Interviewer: The target is an OmpA family protein from Bacteroidota.

Target sequence: MAKRIFESGSAAILPASVPELKKALLTLKNNVNMGMEIRGHTDDVGTEKYNLALSEARAKAVYDYLVSGGIEPSRLSYTGMGETQPIADNNTPEGRKQNRRTEFKVIAN

Starting minibinder: QSPPPGMGPYDPAIARYLLNQFKRSRSPKERRELVAAVEDIARRALAYYRASGSEESRRAFEKHRAVARELRALI

Structure prediction before any mutation:
Amino acid sequence: MAKRIFESGSAAILPASVPELKKALLTLKNNVNMGMEIRGHTDDVGTEKYNLALSEARAKAVYDYLVSGGIEPSRLSYTGMGETQPIADNNTPEGRKQNRRTEFKVIAN
Amino acid sequence: QSPPPGMGPYDPAIARYLLNQFKRSRSPKERRELVAAVEDIARRALAYYRASGSEESRRAFEKHRAVARELRALI
Repeated sequence: MAKRIFESGSAAILPASVPELKKALLTLKNNVNMGMEIRGHTDDVGTEKYNLALSEARAKAVYDYLVSGGIEPSRLSYTGMGETQPIADNNTPEGRKQNRRTEFKVIAN
Repeated sequence: QSPPPGMGPYDPAIARYLLNQFKRSRSPKERRELVAAVEDIARRALAYYRASGSEESRRAFEKHRAVARELRALI
């Protein structure tokens, strides 16, 4: 069962997601030259503008968490993708849950 | 009665962000889209409050309403 970092319609980090974010933090600390882009995604519920803003706010929340954990801001970036990059069927609740995700992309080692 | 799937209390900070983008935009098309987005999340926040009845959801809806009122004052 995949864990969600955010509740539906919110950019607030769920307390149950903190252990997973701590693993990302440790990975960055253990790889001091690693850079990372944080990409936020939504399902297709809501307007495109709302979903773009929500996804960017979610990516920023993860970014802020990592910076507060000691990662230099220059090693990180964040981007909201809104609903433009679905990985599953938005017509089913299960697909929408999969699309509500945060991706971490390594951009330097 | 449970709110529809995918519906939540919606963070008022997102509505505030959209209002700020509206203030910066010089595109009539983009401005219309931002108005629609702020109105949409206010409607969703209201629907969630009506379904949940919680004090948290009421406060969230009232903050969305305040943002929508600020937006209307700009047009």

Every structure and outcome here is a computer prediction, not a measurement.

The first mutant is Ala36Leu, in the binder's second helix. The starting design has no reliable pose, so Ala36 has no known partner. How would this change the interaction with the target?

Designer: The prediction is that it would weaken it. The mutant has no reliable pose either, so there are no contacts to explain why.

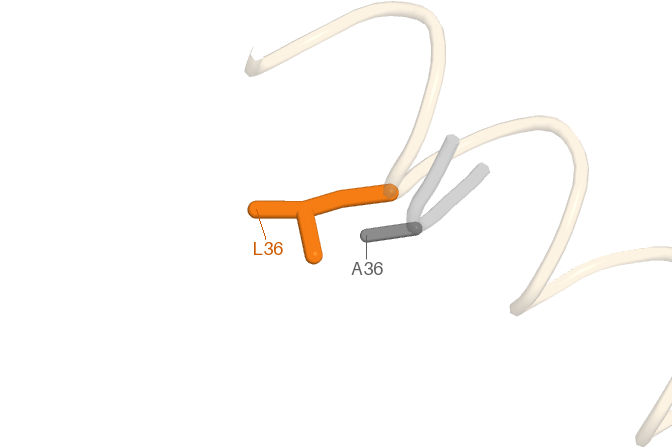
Ala36Leu, with no target residue near enough to draw; close-ups show the old side chain in gray, the new one in orange and target residues in blue. The close-ups each come from a single predicted structure, whose polar contacts are dashed; the text goes by what most predictions agree on, which may be fewer bonds.

Interviewer: Gly8Glu/Ala36Leu/Ala42Asn changes one loop residue and two in the second helix, none with known contacts. Does it give better predicted affinity than the parent sequence?

Designer: No, poorer. The binder still has no settled placement, and I can't apportion the loss among the substitutions.

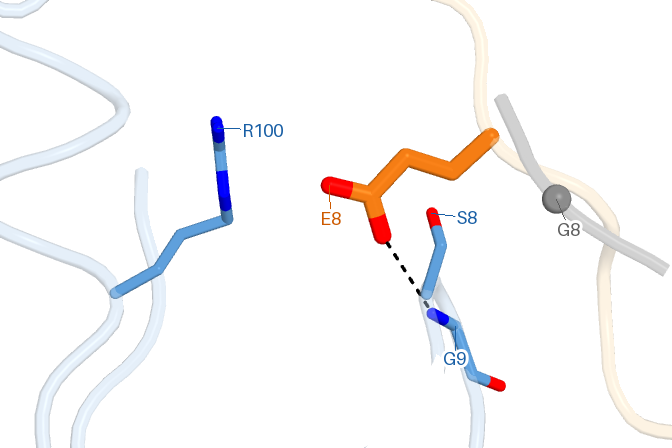
Gly8Glu with target Ser8, Gly9 and Arg100.

Interviewer: Ile14Phe/Asp40Asn/Arg44Met alters the first and second helices, again with no established contacts. Is this predicted to be a weaker binder?

Designer: Yes, weaker. It enlarges a hydrophobic side chain and removes two charges, but without a trustworthy pose I can't say which matters.

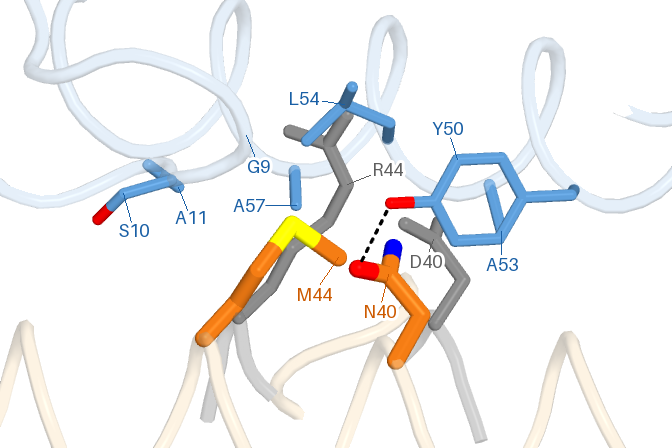
Arg44Met and Asp40Asn, with the old binder laid onto the new pose, near target residues including Tyr50, Ala53 and Leu54.

Interviewer: Tyr10 lies in the binder's opening loop, with no assigned partner. What would Tyr10Asp do to the interaction?

Designer: It is expected to weaken it. A large aromatic ring gives way to a small acid, and the pose remains too uncertain to interpret. We keep the starting sequence.

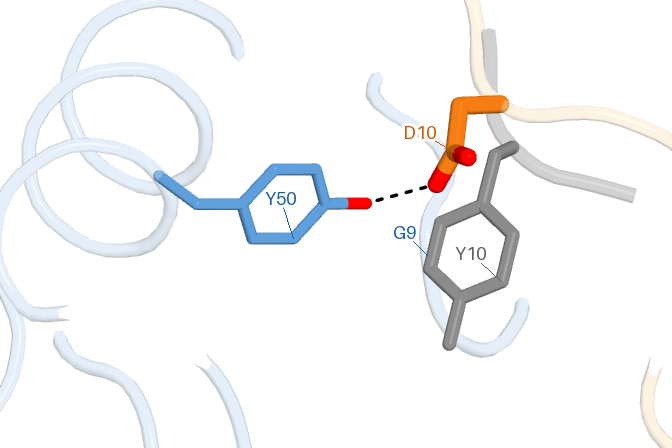
Tyr10Asp with target Gly9 and Tyr50.

Interviewer: Met7Leu/Gly8Glu/Ala42Asn changes two loop residues and one in the second helix, all without known contacts. Is the predicted affinity better than the parent sequence's?

Designer: Yes, far better, and this becomes the parent sequence. A defined pose appears. Binder Glu8 rests against target Ser8 and Gly9, hydrogen bonds to the Gly9 backbone and forms a salt bridge with target Arg100, although it also sits near the like-charged target Asp43. Leu7 and Asn42 make no consistent contact.

The salt bridge is a plausible anchor, but the substitutions came together. Glu8 and Asn42 were also in the earlier mutant with Leu36 and Met7, so they aren't sufficient in every background.

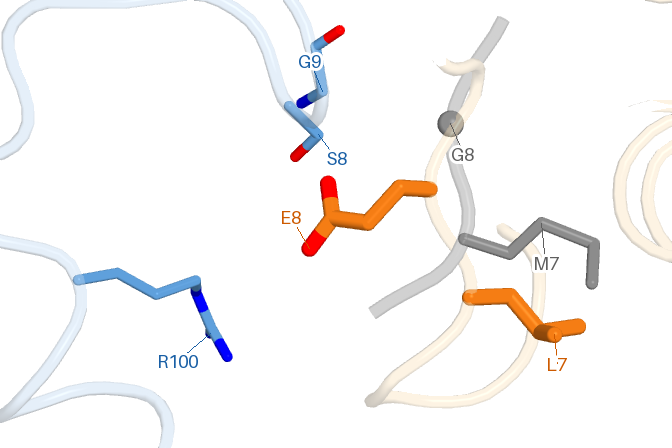
Gly8Glu and Met7Leu with target Ser8, Gly9 and Arg100.

Interviewer: In this pose, binder Tyr10 leans on target Tyr50. Does Tyr10Pro weaken the modelled binding?

Designer: No, it strengthens it, and we carry it forward. Pro10 still meets Tyr50. Binder Asp11 loses a backbone hydrogen bond with target Gly9, while binder Glu56 is no longer close to the like-charged target Glu7. Proline sits well against aromatic rings and stiffens loops, so either property might help, as might the reduced repulsion.

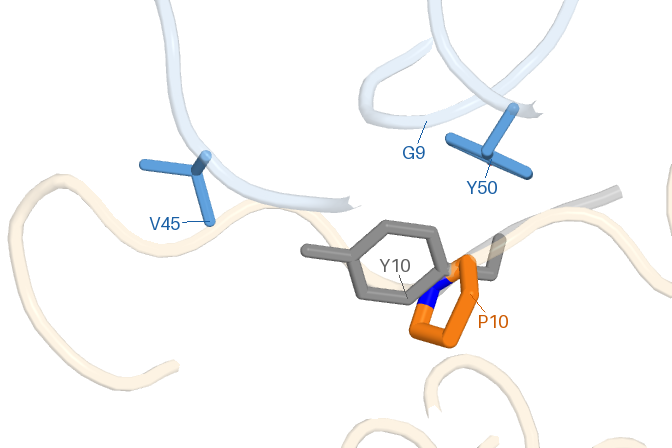
Tyr10Pro with target Gly9, Val45 and Tyr50.

Interviewer: Binder Ile41, in the second helix, also touches target Tyr50. How would Ile41Ala affect the interaction?

Designer: It is predicted to strengthen it, so Ala41 joins the parent sequence. Alanine keeps the contact with Tyr50, although binder Ala37 eases away from target Thr47. My inference is that the smaller side chain gives the tyrosine ring more room to settle against the binder.

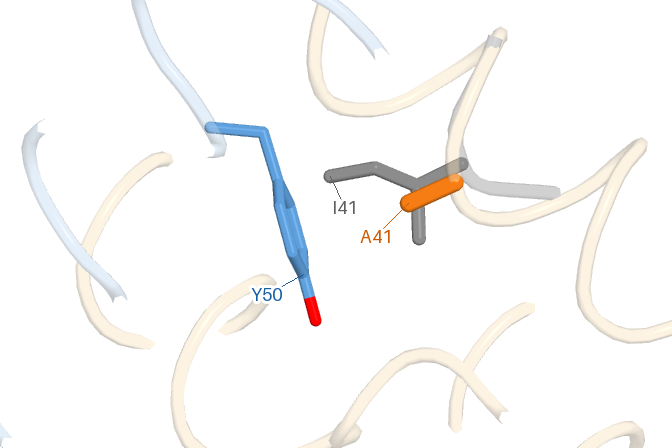
Ile41Ala with target Tyr50.

Interviewer: Binder Glu8 now lies against target Ser8, Gly9 and Arg100, with its salt bridge to the arginine. Does Glu8Gly improve the computed affinity?

Designer: No, it lowers it. Glycine holds no lasting contact, the pose shifts, and binder Pro9 comes off target Ser8. This substitution isolates position 8, and it suggests that the glutamate helps fasten the loop through both its reach and its charge.

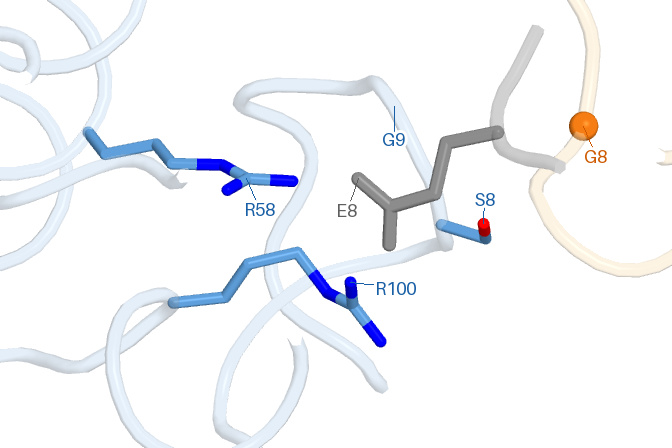
Glu8Gly with target Ser8, Gly9, Arg58 and Arg100.

Interviewer: Binder Ala37, in the second helix, only grazes target Thr47, Lys49 and Tyr50. Is Ala37Tyr expected to be a weaker binder?

Designer: Yes, much weaker, and the pose is no longer reliable. Light contact needn't mean spare room. The alanine probably faces the target across a gap too narrow for an aromatic ring.

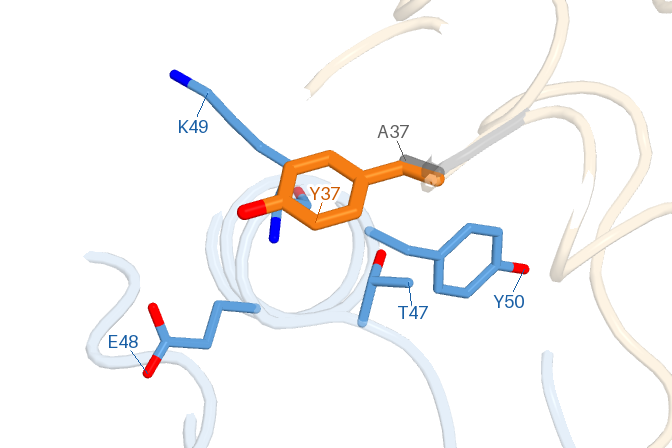
Ala37Tyr, laid onto the earlier design's pose, with target Thr47, Glu48, Lys49 and Tyr50.

Interviewer: Glu8Gly/Gln21Glu/Val67Ala replaces the binder's partner for target Arg100, along with residues in the first and third helices that have no regular target contact. How would the interaction change?

Designer: It would weaken greatly, according to the prediction. Gly8 merely brushes target Glu7, Ser8 and Gly9, and binder Pro9 again leaves target Ser8. Glu21 and Ala67 form no stable contacts. The loss exceeds that of Glu8Gly alone, so one or both may add a cost, perhaps through the binder's own fold, but the contacts don't show it.

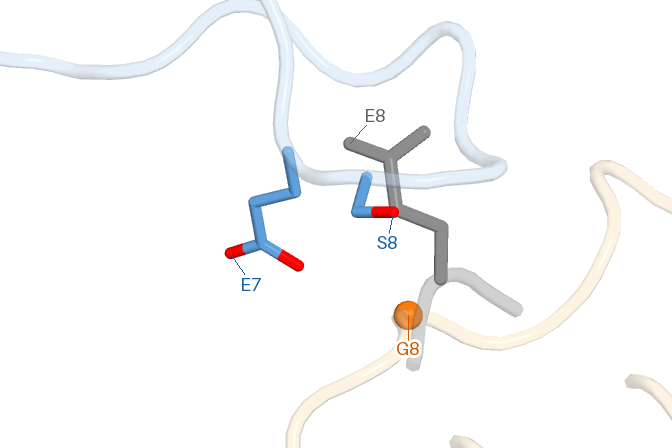
Glu8Gly, with the old binder laid onto the new pose, beside target Glu7 and Ser8.

Interviewer: Back to binder Ala37 and its light contact with target Thr47, Lys49 and Tyr50. Does Ala37Ile give better predicted affinity than the parent sequence?

Designer: No, far poorer, and again the binder has no dependable placement. Both an aromatic and a branched aliphatic side chain fare badly here, which points to size as the likely problem.

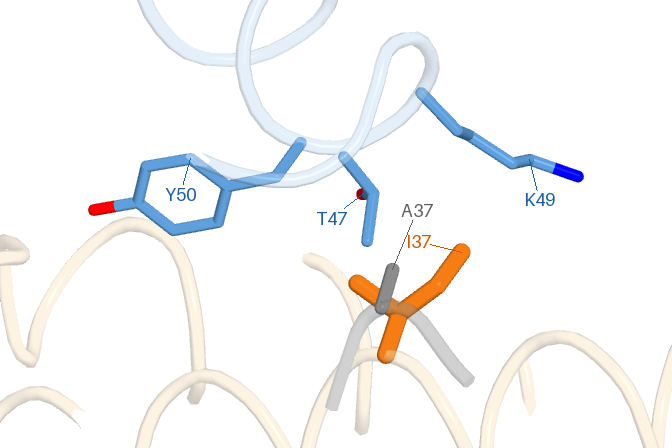
Ala37Ile with target Thr47, Lys49 and Tyr50.

Interviewer: Binder Pro9, in the loop, rests on target Ser8. Does Pro9Gln make a weaker binder in the model?

Designer: No, predicted binding is about unchanged. Gln9 just skims target Ser8 and Gly9. Binder Glu8 loses its packing with target Ser8, and binder Pro10 with target Tyr50, so those particular contacts seem dispensable. With no clear gain, Pro9 stays.

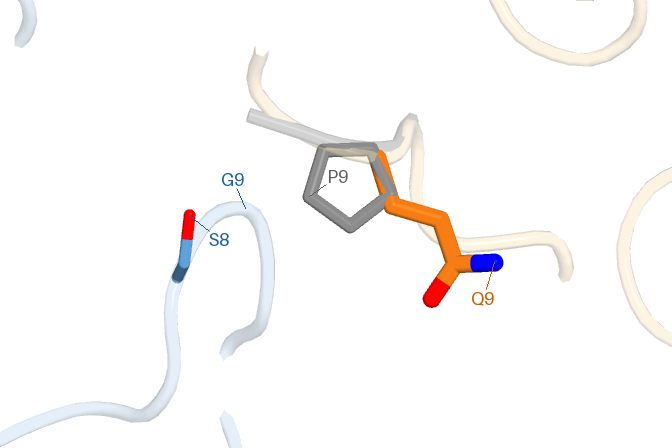
Pro9Gln with target Ser8 and Gly9.

Interviewer: Binder Asp11, in the loop just before the first helix, makes a backbone hydrogen bond to target Tyr50. What would Asp11Asn do to the interaction?

Designer: It is predicted to weaken it sharply. Asn11 has no persistent target contact, and binder Glu8 loses its packing on target Ser8 and Arg100, along with the salt bridge. The second helix gains contacts, with binder Ala37 against target Lys49 and Tyr50 and binder Asp40 hydrogen bonding to the target Thr47 backbone, but they don't compensate.

Asparagine offers the same backbone, so the effect is probably indirect. Aspartate often stabilizes the start of a helix, and its charge may help hold this loop in position.

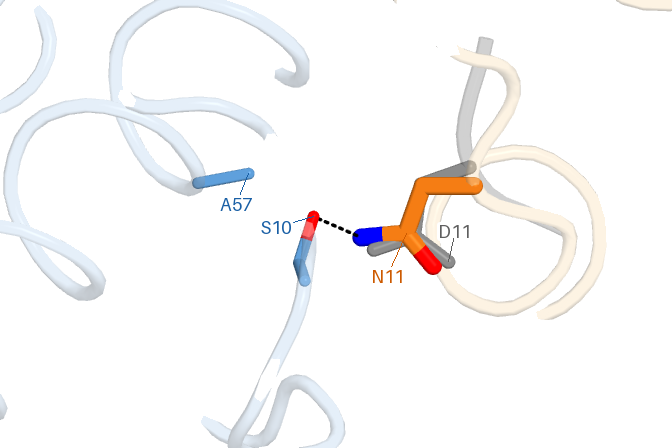
Asp11Asn, with the old binder laid onto the new pose, beside target Ser10 and Ala57.

Interviewer: Binder Ala41 sits against target Tyr50. Does Ala41Phe raise the predicted affinity?

Designer: No, it falls steeply, and the pose becomes uncertain. Two aromatic rings can stack, but only if there is space. Alanine does better here than either isoleucine or phenylalanine, which suggests that Tyr50 needs that space itself.

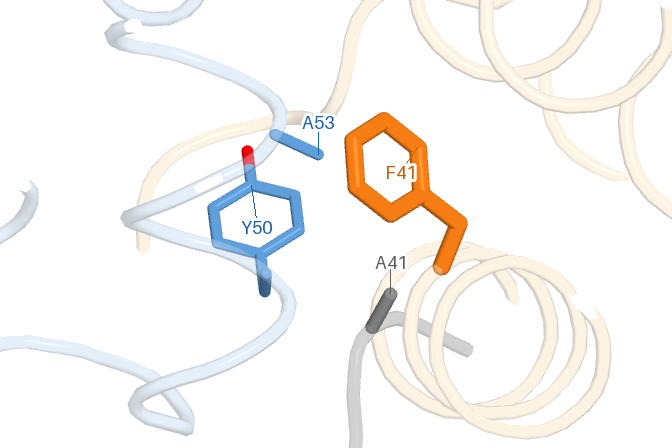
Ala41Phe with target Tyr50 and Ala53.

Interviewer: Binder Gly6, in the opening loop, is only just in contact with target Arg96. Does Gly6Ser weaken the computed binding?

Designer: No, it stays about the same. Ser6 gains a hydrogen bond to Arg96, but such a bond at the edge of an interface may do little more than replace bonds to water. We keep Gly6.

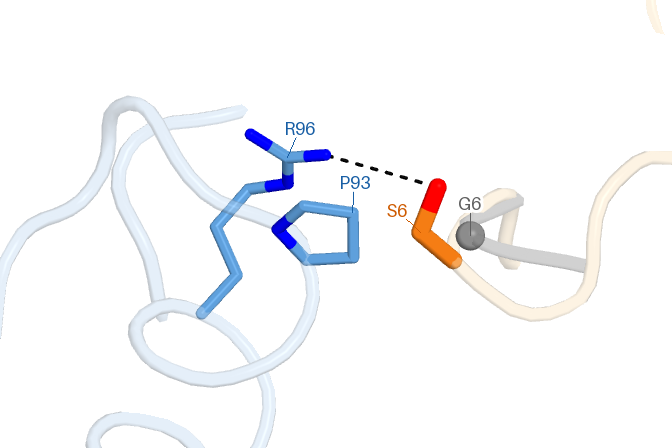
Gly6Ser with target Pro93 and Arg96.

Interviewer: Binder Leu7, in the same loop, lightly touches target Ser8. How would Leu7Met change the interaction?

Designer: It likely wouldn't change the predicted binding. Methionine makes the same faint contact, so in this background either hydrophobic side chain seems to serve. Leu7 remains.

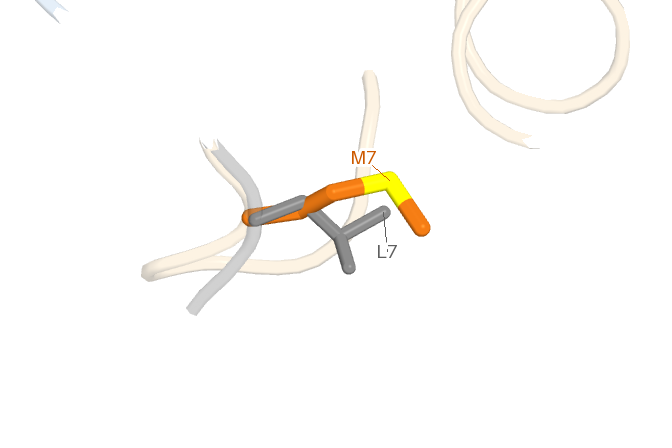
Leu7Met, with no target residue near enough to draw.

Interviewer: Which design is best overall?

Designer: The one carrying Met7Leu/Gly8Glu/Tyr10Pro/Ile41Ala/Ala42Asn. It has a confidently modelled interface and is predicted to bind far better than the starting design.

Final sequence: QSPPPGLEPPDPAIARYLLNQFKRSRSPKERRELVAAVEDANRRALAYYRASGSEESRRAFEKHRAVARELRALI

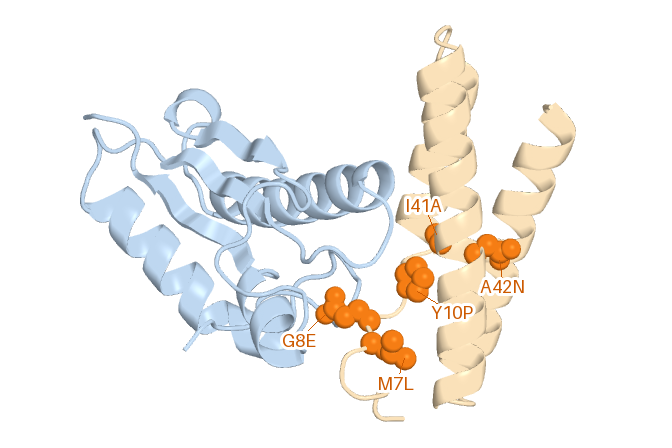
The final complex, with the target in pale blue, the binder in pale orange and the side chains that differ from the start as orange spheres.

Interviewer: What does this target want from a binder?

Designer: The predictions favor a close-fitting, mostly nonpolar pocket around target Tyr50. Binder Pro10, Ile14, Leu18 and Ala41 surround it, with Ile14 also reaching target Ala53 and Leu54, and binder Tyr17 covering Ala53. Along the binder's second helix, Glu30 forms a salt bridge with target Lys49 and Leu34 lies against that lysine, while Asp40 and Arg44 meet target Thr47 and Gly46. The contributions of Ile14, Tyr17, Leu18 and those four residues weren't tested singly.

In the binder's loop, the predictions favor glutamate at position 8 to pair with target Arg100, proline at 10, and aspartate at 11, where even asparagine is costly. Positions 6, 7 and 9 tolerate the alternatives tried. In the second helix, they favor alanine at both 37 and 41. The changes to avoid are adding bulk at those two positions and removing either of the loop's acidic side chains.